A nanobody against a DUF3060 protein

The starting design is a nanobody that lies across the strands and loops of a DUF3060 domain-containing protein from Roseateles.

Target: MICTIAIAALPLSVHAQPKGVGAIEVNDKVISISGNGHQRTFPCNGRKLEVMGSDHVVTTTGECSHVDVSGANNTVNTAIQAKGVLEVAGANQKVNWKAAGEIRQEISGSDHRIVRVP

Starting binder: QVQLVESGGGLVQAGGSLRLSCAASGRNFIIKEMGWFRQAPGKERDIVAAIESESDFIYYADSVKGRFTISRDNAKNTVYLQMNSLKPEDTAVYYCNAKVRRVGGPPFERSWGQGTQVTVSS

Predicted complex (target, then binder):
Amino acid sequence: MICTIAIAALPLSVHAQPKGVGAIEVNDKVISISGNGHQRTFPCNGRKLEVMGSDHVVTTTGECSHVDVSGANNTVNTAIQAKGVLEVAGANQKVNWKAAGEIRQEISGSDHRIVRVP
Amino acid sequence: QVQLVESGGGLVQAGGSLRLSCAASGRNFIIKEMGWFRQAPGKERDIVAAIESESDFIYYADSVKGRFTISRDNAKNTVYLQMNSLKPEDTAVYYCNAKVRRVGGPPFERSWGQGTQVTVSS
């Protein structure tokens, strides 16, 4: 059987589903997403989150020390440590962020929707 | 510290063309993304175009699609903006921007050039 399923607009296969393209780098210091169209969730665990490129949907659990969103049309849902940093540049970024304390924000570009959530 | 130097700005009549260049220099860095922003008097700095270093992804603002082309030369750490069919509303200071990762330093940082003036007369 298997072959007939392959045509379909397809159930998610363990093998190379084309949800997004571009590099994702995850190590003990950074979570970095680039390219187009990734939809991912990461435990941030005090790391730094970097989102570049376009049309990504990124959600973190736990807290990040630094979040940097650039490129265009990205959606980021994240929590940031007290005294952490949020940088947003580019166009049409949607960032929902929460923090238990004050953070530093550096915003440039246009048409962003950046909202602190409870 | 990464330094960005823009060139190629100037005065041009509507319908004309200009090519901007931005060269990145410094040591121990990897460029992740380069792009162009512009700022007209009294307005916020808006994105024009951006290009990633590790993929073929390119972004253009709607107002410049079809008229402007971003490209890069990896060997020279240089990004270019070819601006065709220029209009008076393209008049602005154009800033180069780069997001970089320093080897052995912070995981990422953002650097800006000092800007180059583009003036389009009618």

Numbering runs sequentially along each chain, without an antibody scheme. The binder's CDR3 faces charged target strands, CDR1 meets target Met52 and Ser70, and CDR2 and the framework rest against loops rich in glycine and alanine. All structures and outcomes here are computed, and none is confirmed by experiment. Each step edits the working design, the best binder so far.

Problem: If Y59V+F108M goes in, is the complex more or less stable?

Solution: Less stable, by prediction. Binder Tyr59 lies against target Ala72 and Ala91, and Phe108 against Lys48, Glu50, His66 and Asp68. Losing both rings may cost surface contact, though the variant has no reliable pose.

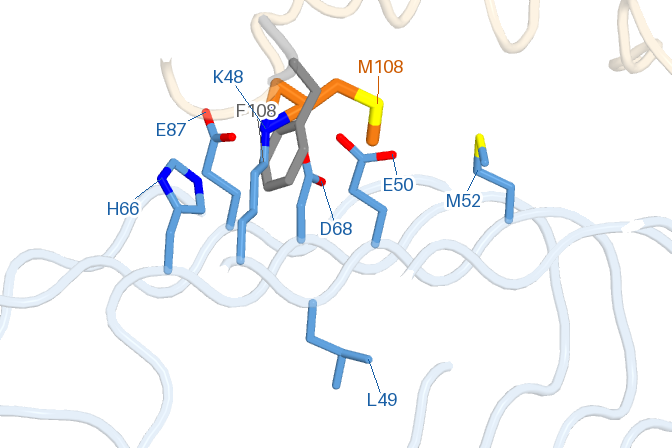
F108M near target Lys48 and His66, with the old side chain gray, the new orange and the target blue. These views use one predicted model apiece and draw its polar contacts as dashes; the text goes by what most predictions agree on, which may be fewer bonds.

Problem: Does S55R+F57E impair binding?

Solution: Yes, severely, in the prediction. In CDR2, Ser55 has no steady contact, while Phe57 covers target Gly53 and Ser54. Glutamate probably suits that uncharged loop poorly, but the variant's placement is uncertain.

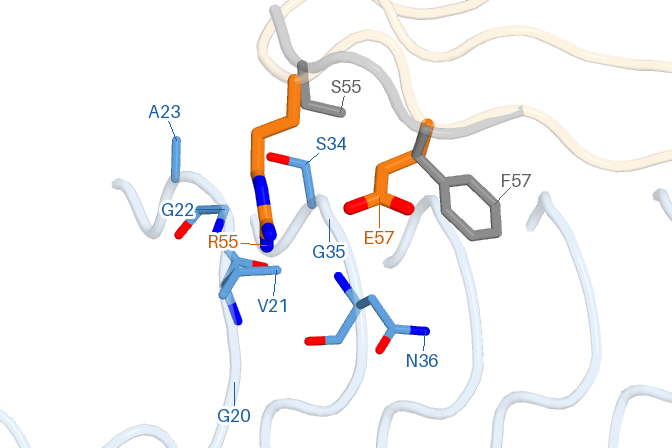
S55R+F57E on the earlier pose, near target Ser34, Gly35 and Asn36.

Problem: What would you expect from F57P+R110P?

Solution: Expect much weaker binding. The binder gives up the ring at 57 and Arg110's salt bridge to target Asp68. Prolines also constrain the backbone, and no dependable pose emerges.

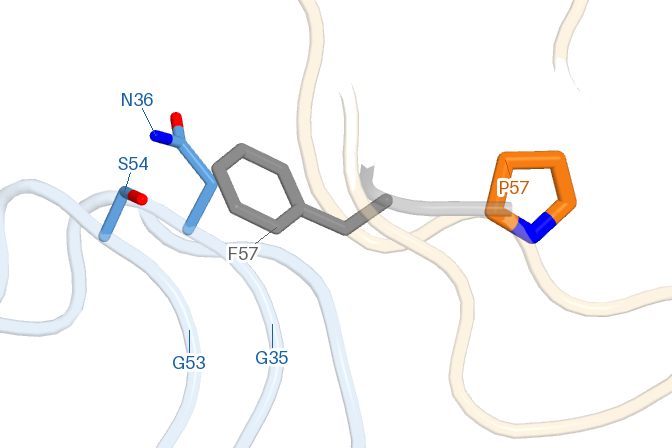
F57P near target Gly53 and Ser54.

Problem: Should I worry that K32Y+R110N might wreck binding?

Solution: Yes, predicted binding worsens sharply. Binder Lys32 leans on target Met52, and asparagine cannot replace Arg110's charge beside Asp68. Without a trustworthy pose, either edit could be responsible.

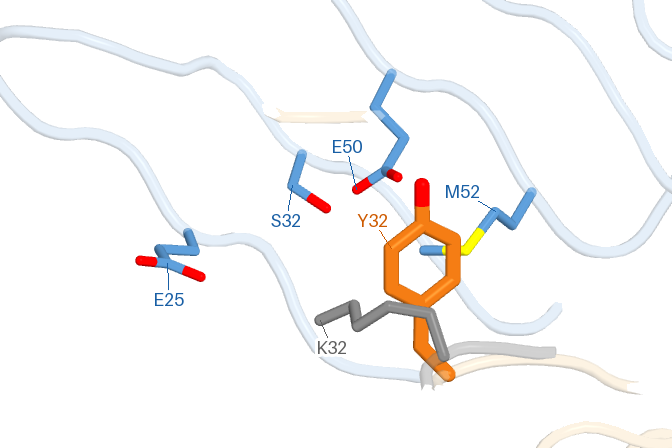
K32Y on the earlier pose, near target Glu50 and Met52.

Problem: Would E33K+F108W make the complex more or less stable?

Solution: Much less stable, as modelled. Binder Glu33, which hydrogen-bonds to target Ser70, reverses charge, and the ring at 108 grows. The new contacts cannot be placed reliably.

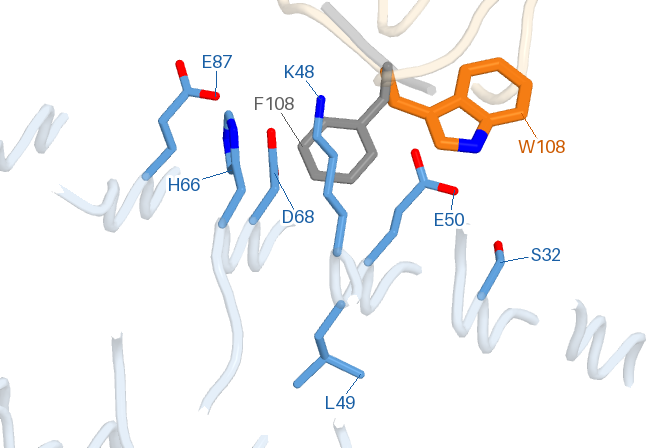
F108W on the earlier pose, near target Lys48 and His66.

Problem: Does K32L+I58T+P107E+F108R impair binding?

Solution: Yes, predicted binding weakens. Binder Ile58 has no steady contact, but Lys32 touches target Met52, Pro107 touches Val30 and Lys48, and Phe108 covers the neighbouring strands. An uncertain pose leaves the cause open.

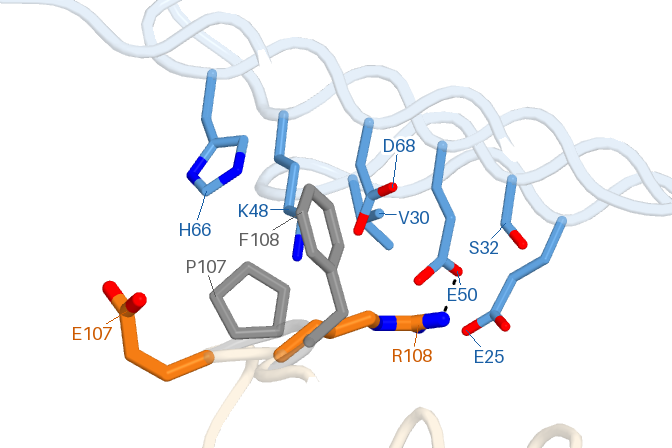
P107E+F108R near target Val30, Lys48 and Glu50.

Problem: What should E33D+K99G+F108D+R110Q do to binding?

Solution: Expect a large loss. Binder Lys99 and Arg110 both pair with target Asp68. Removing their charges and adding aspartate nearby plausibly mismatches this acidic patch, though no firm pose results.

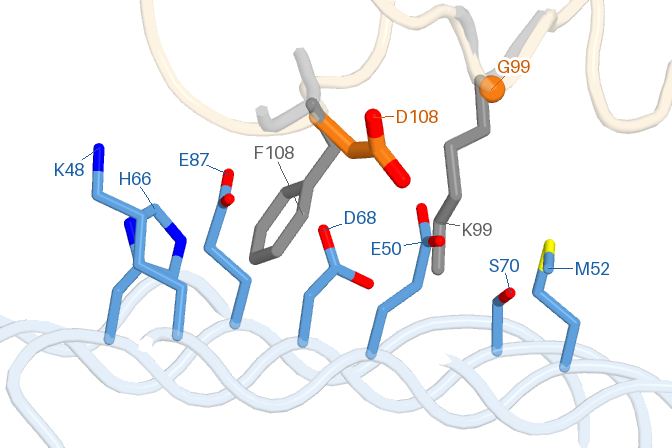
K99G+F108D on the earlier pose, near target Glu50 and Asp68.

Problem: Is E52L+F57W+P106V+F108R cause for worry?

Solution: No, it is predicted to enhance binding, and it becomes the working design. Binder Trp57 keeps target Gly53 and Ser54, reaches Gly71 and hydrogen-bonds to Ser54, which may explain some of the gain. Leu52 only grazes the target, dropping Glu52's hydrogen bonds to the Gly35 and Gly53 backbone. Arg108 trades ring contacts for a backbone hydrogen bond to target Lys48, and position 106 still has no steady partner.

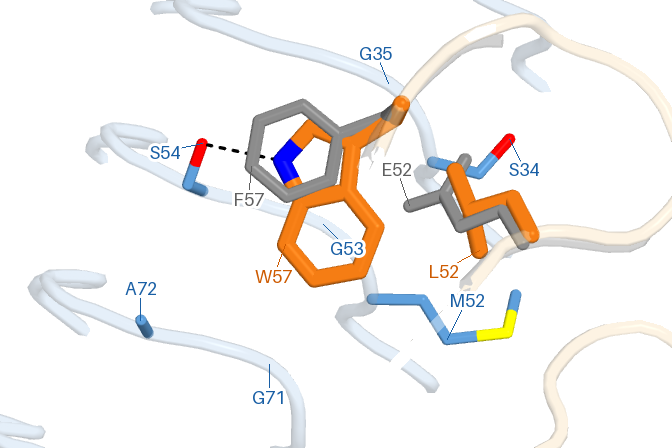
E52L+F57W near target Gly35, Gly53, Ser54 and Gly71.

Problem: With L52F+W57Y+R101G+E109G, is the complex more or less stable?

Solution: Less stable, by prediction, and the pose shifts. Binder Phe52 meets target Gly53, but Tyr57 lacks the Ser54 hydrogen bond. The glycines forfeit Arg101's salt bridge to target Glu25 and Glu109's contacts with His66 and Glu87.

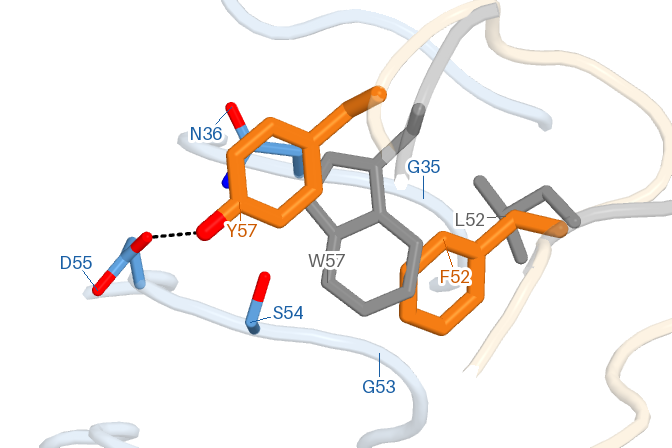
L52F+W57Y near target Gly53 and Ser54, with the old binder laid onto the new pose.

Problem: Does E33L+R101K impair binding?

Solution: No, predicted binding improves greatly, and both edits join the working design. Binder position 33 exchanges its hydrogen bond to target Ser70 for contact with Met52, a natural nonpolar partner for leucine. Lys101 keeps the Glu25 salt bridge, and Lys99 gains one to target Glu50. Neither edit can be credited alone.

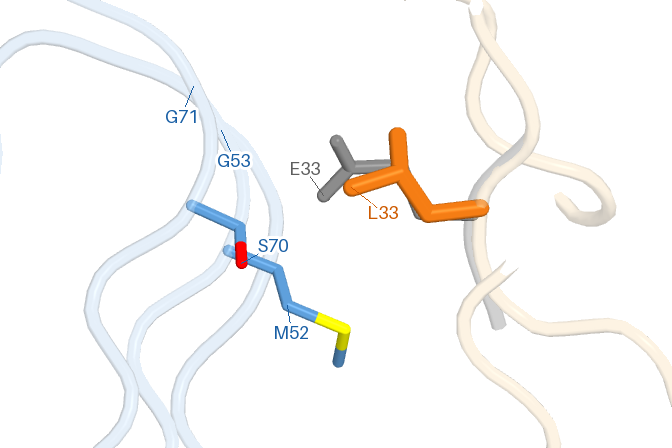
E33L near target Met52 and Ser70.

Problem: What would you expect from L33N+Y59T+P107G+R108Q?

Solution: Expect far weaker binding, with no settled pose. In the working design, binder Arg108 bridges target Glu25 and Glu50, which neutral glutamine cannot do. The nonpolar surfaces that Leu33 and Tyr59 offer target Met52 and Ala72 also shrink.

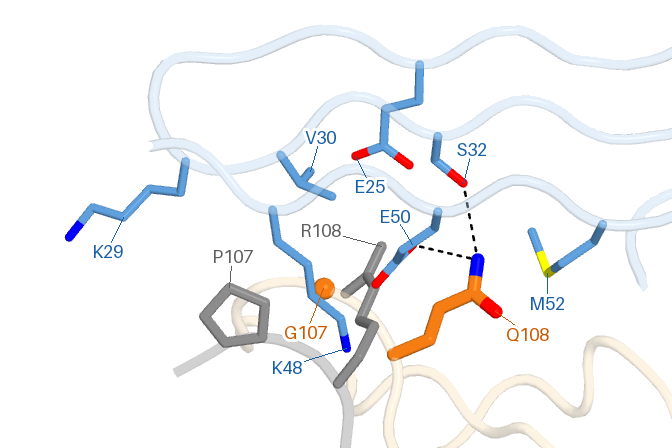
P107G+R108Q near target Glu25, Val30 and Glu50.

Problem: Should I worry about W57F+E109S?

Solution: Yes, modelled binding drops steeply. Binder Phe57 still covers target Gly53 and Ser54 but lacks the indole NH for hydrogen bonding, a possible cause. Position 109 is marginal before and after, while binder Asp46 loses its bond to target Ser110.

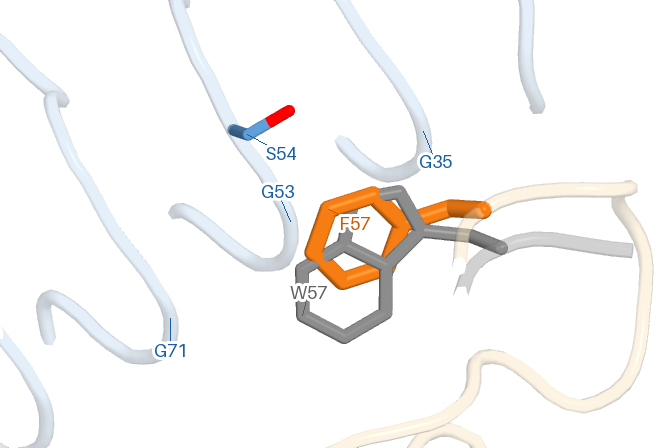
W57F near target Gly53 and Ser54.

Problem: Would Y59F+R110Y leave the complex more or less stable?

Solution: Much less stable, as computed, and in a different pose. Binder Phe59 keeps target Ala72. Tyr110 touches target Ser108, abandoning Arg110's salt bridges to Asp68 and Glu87 and its hydrogen bond to Ser70, probably the greater loss.

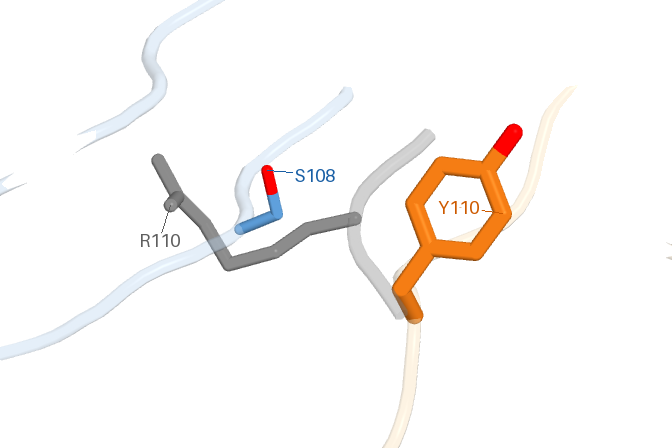
R110Y near target Ser108, with the old binder laid onto the new pose.

Problem: Does W57F+K101R impair binding?

Solution: Yes, heavily, in the prediction. Binder Arg101 preserves the salt bridge to target Glu25, while Phe57 again lacks the Ser54 hydrogen bond. The repeat suggests that tryptophan matters, without isolating it.

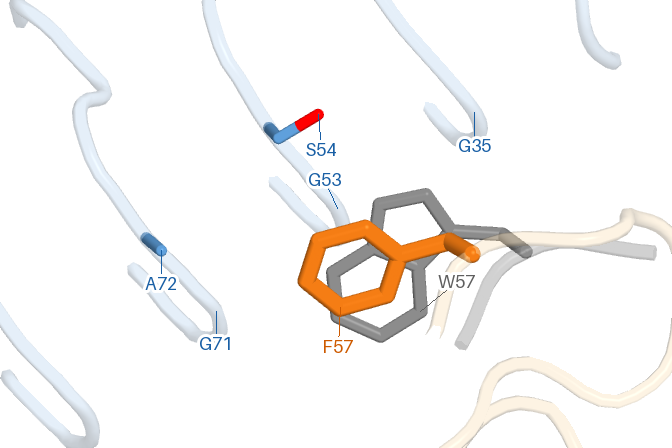
W57F near target Gly53, Ser54 and Gly71.

Problem: What should L33M+L52I+W57L+R108K do to binding?

Solution: Expect much weaker binding. The binder retains nonpolar character at 33 and 52 and charge at 108, but loses the ring and hydrogen-bond donor facing target Ser54. Shape may matter too, though the pose is unresolved.

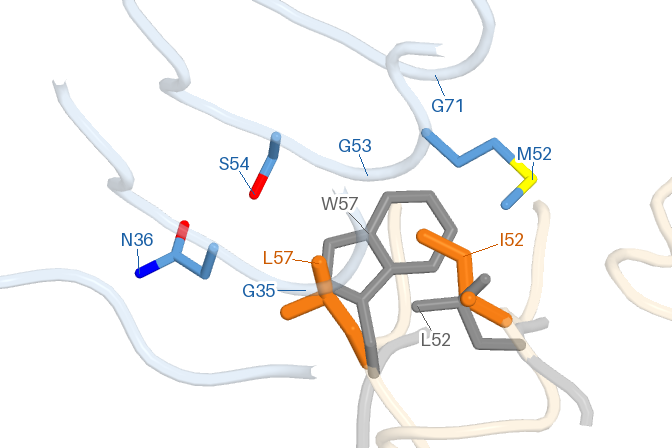
L52I+W57L near target Gly35, Gly53 and Ser54.

Problem: Might Y59T+K99H wreck binding?

Solution: Yes, a large decline is predicted. Binder Thr59 only brushes target Ala72. His99, usually neutral, stays against target Glu50, Met52 and Asp68, but offers a hydrogen bond to Asp68 where lysine forms salt bridges to both acids.

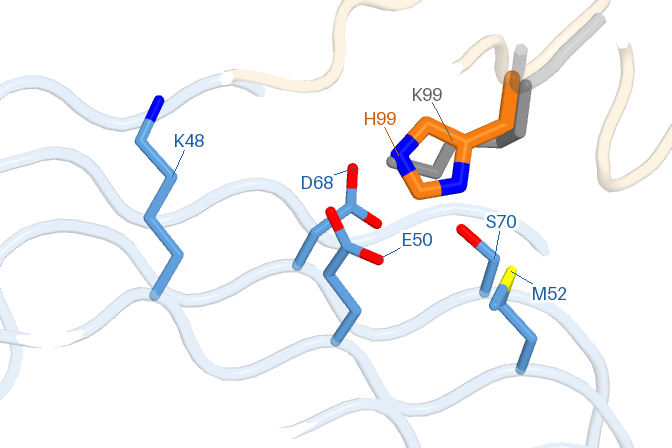
K99H near target Glu50, Met52 and Asp68.

Problem: With L33Q+K101S+R108I+R110L, is the complex more or less stable?

Solution: Far less stable, by prediction, with no credible pose. The binder's CDR3 loses positive charges facing target Glu25, Glu50, Asp68 and Glu87, a likely cost, and its contact with target Met52 at 33 turns polar.

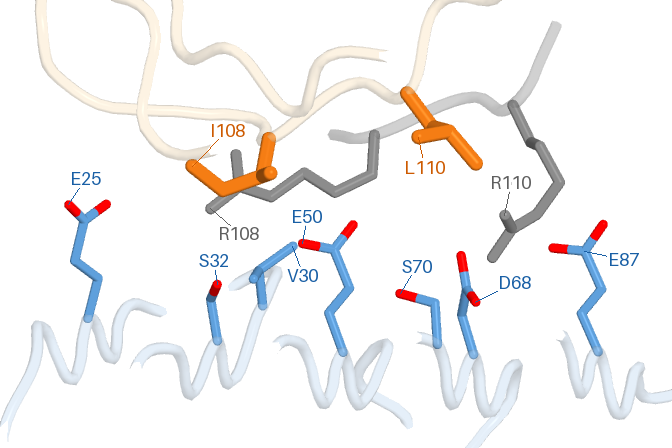
R108I+R110L near target Glu25, Glu50, Asp68 and Glu87.

Problem: Does W57F+Y59N impair binding?

Solution: Yes, predicted binding falls sharply. Binder Phe57 and Asn59 stay against their target loops, but the Ser54 hydrogen bond disappears. Framework Phe37 and Ile47 also lose target Gly90 and Ala91, suggesting a looser fit.

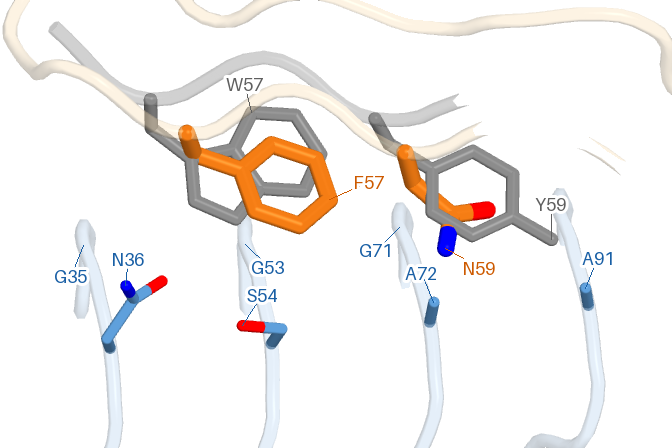
W57F+Y59N near target Ser54, Ala72 and Ala91.

Problem: What would you expect from L33A+Y59F+R108E+E109Y?

Solution: Expect much weaker binding. Binder Glu108 would probably repel target Glu25 and Glu50, and Ala33 offers Met52 less surface than leucine does. The lack of a reliable pose keeps both explanations tentative.

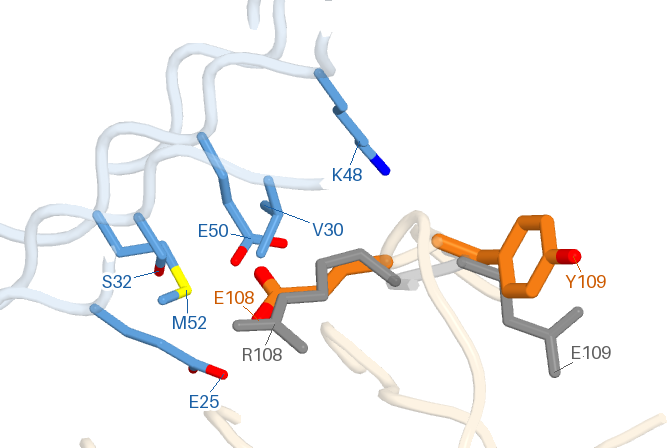
R108E+E109Y on the earlier pose, near target Glu25 and Glu50.

The best design carries E33L+E52L+F57W+R101K+P106V+F108R. It is predicted to bind far better than the start, with moderate confidence in its interface.

Final binder: QVQLVESGGGLVQAGGSLRLSCAASGRNFIIKLMGWFRQAPGKERDIVAAILSESDWIYYADSVKGRFTISRDNAKNTVYLQMNSLKPEDTAVYYCNAKVKRVGGVPRERSWGQGTQVTVSS

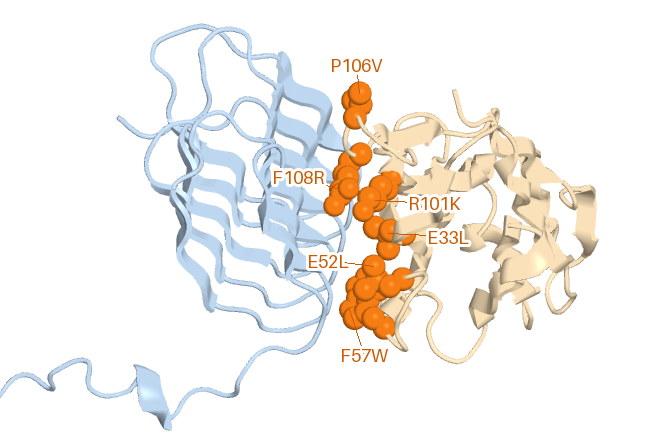
The final complex, with the target pale blue, the binder pale orange and the changed side chains as orange spheres.

Because every step combines edits, the preferences at single positions remain inferences. The predictions favor a positively charged CDR3, with binder Lys99, Lys101, Arg108 and Arg110 meeting target Glu25, Glu50, Asp68 and Glu87. They favor nonpolar leucine at 33 against target Met52, hydrogen-bonding tryptophan at 57 against Gly53 and Ser54, and tyrosine at 59 against Ala72. Framework Phe37, Arg45, Asp46, Ile47 and Trp112, never edited, hold the target around Ala89 to Ala91 and Ser108 to Ser110. The predictions argue against neutralizing or reversing those CDR3 charges, shrinking Trp57 or Tyr59, and putting a polar or very small side chain at 33.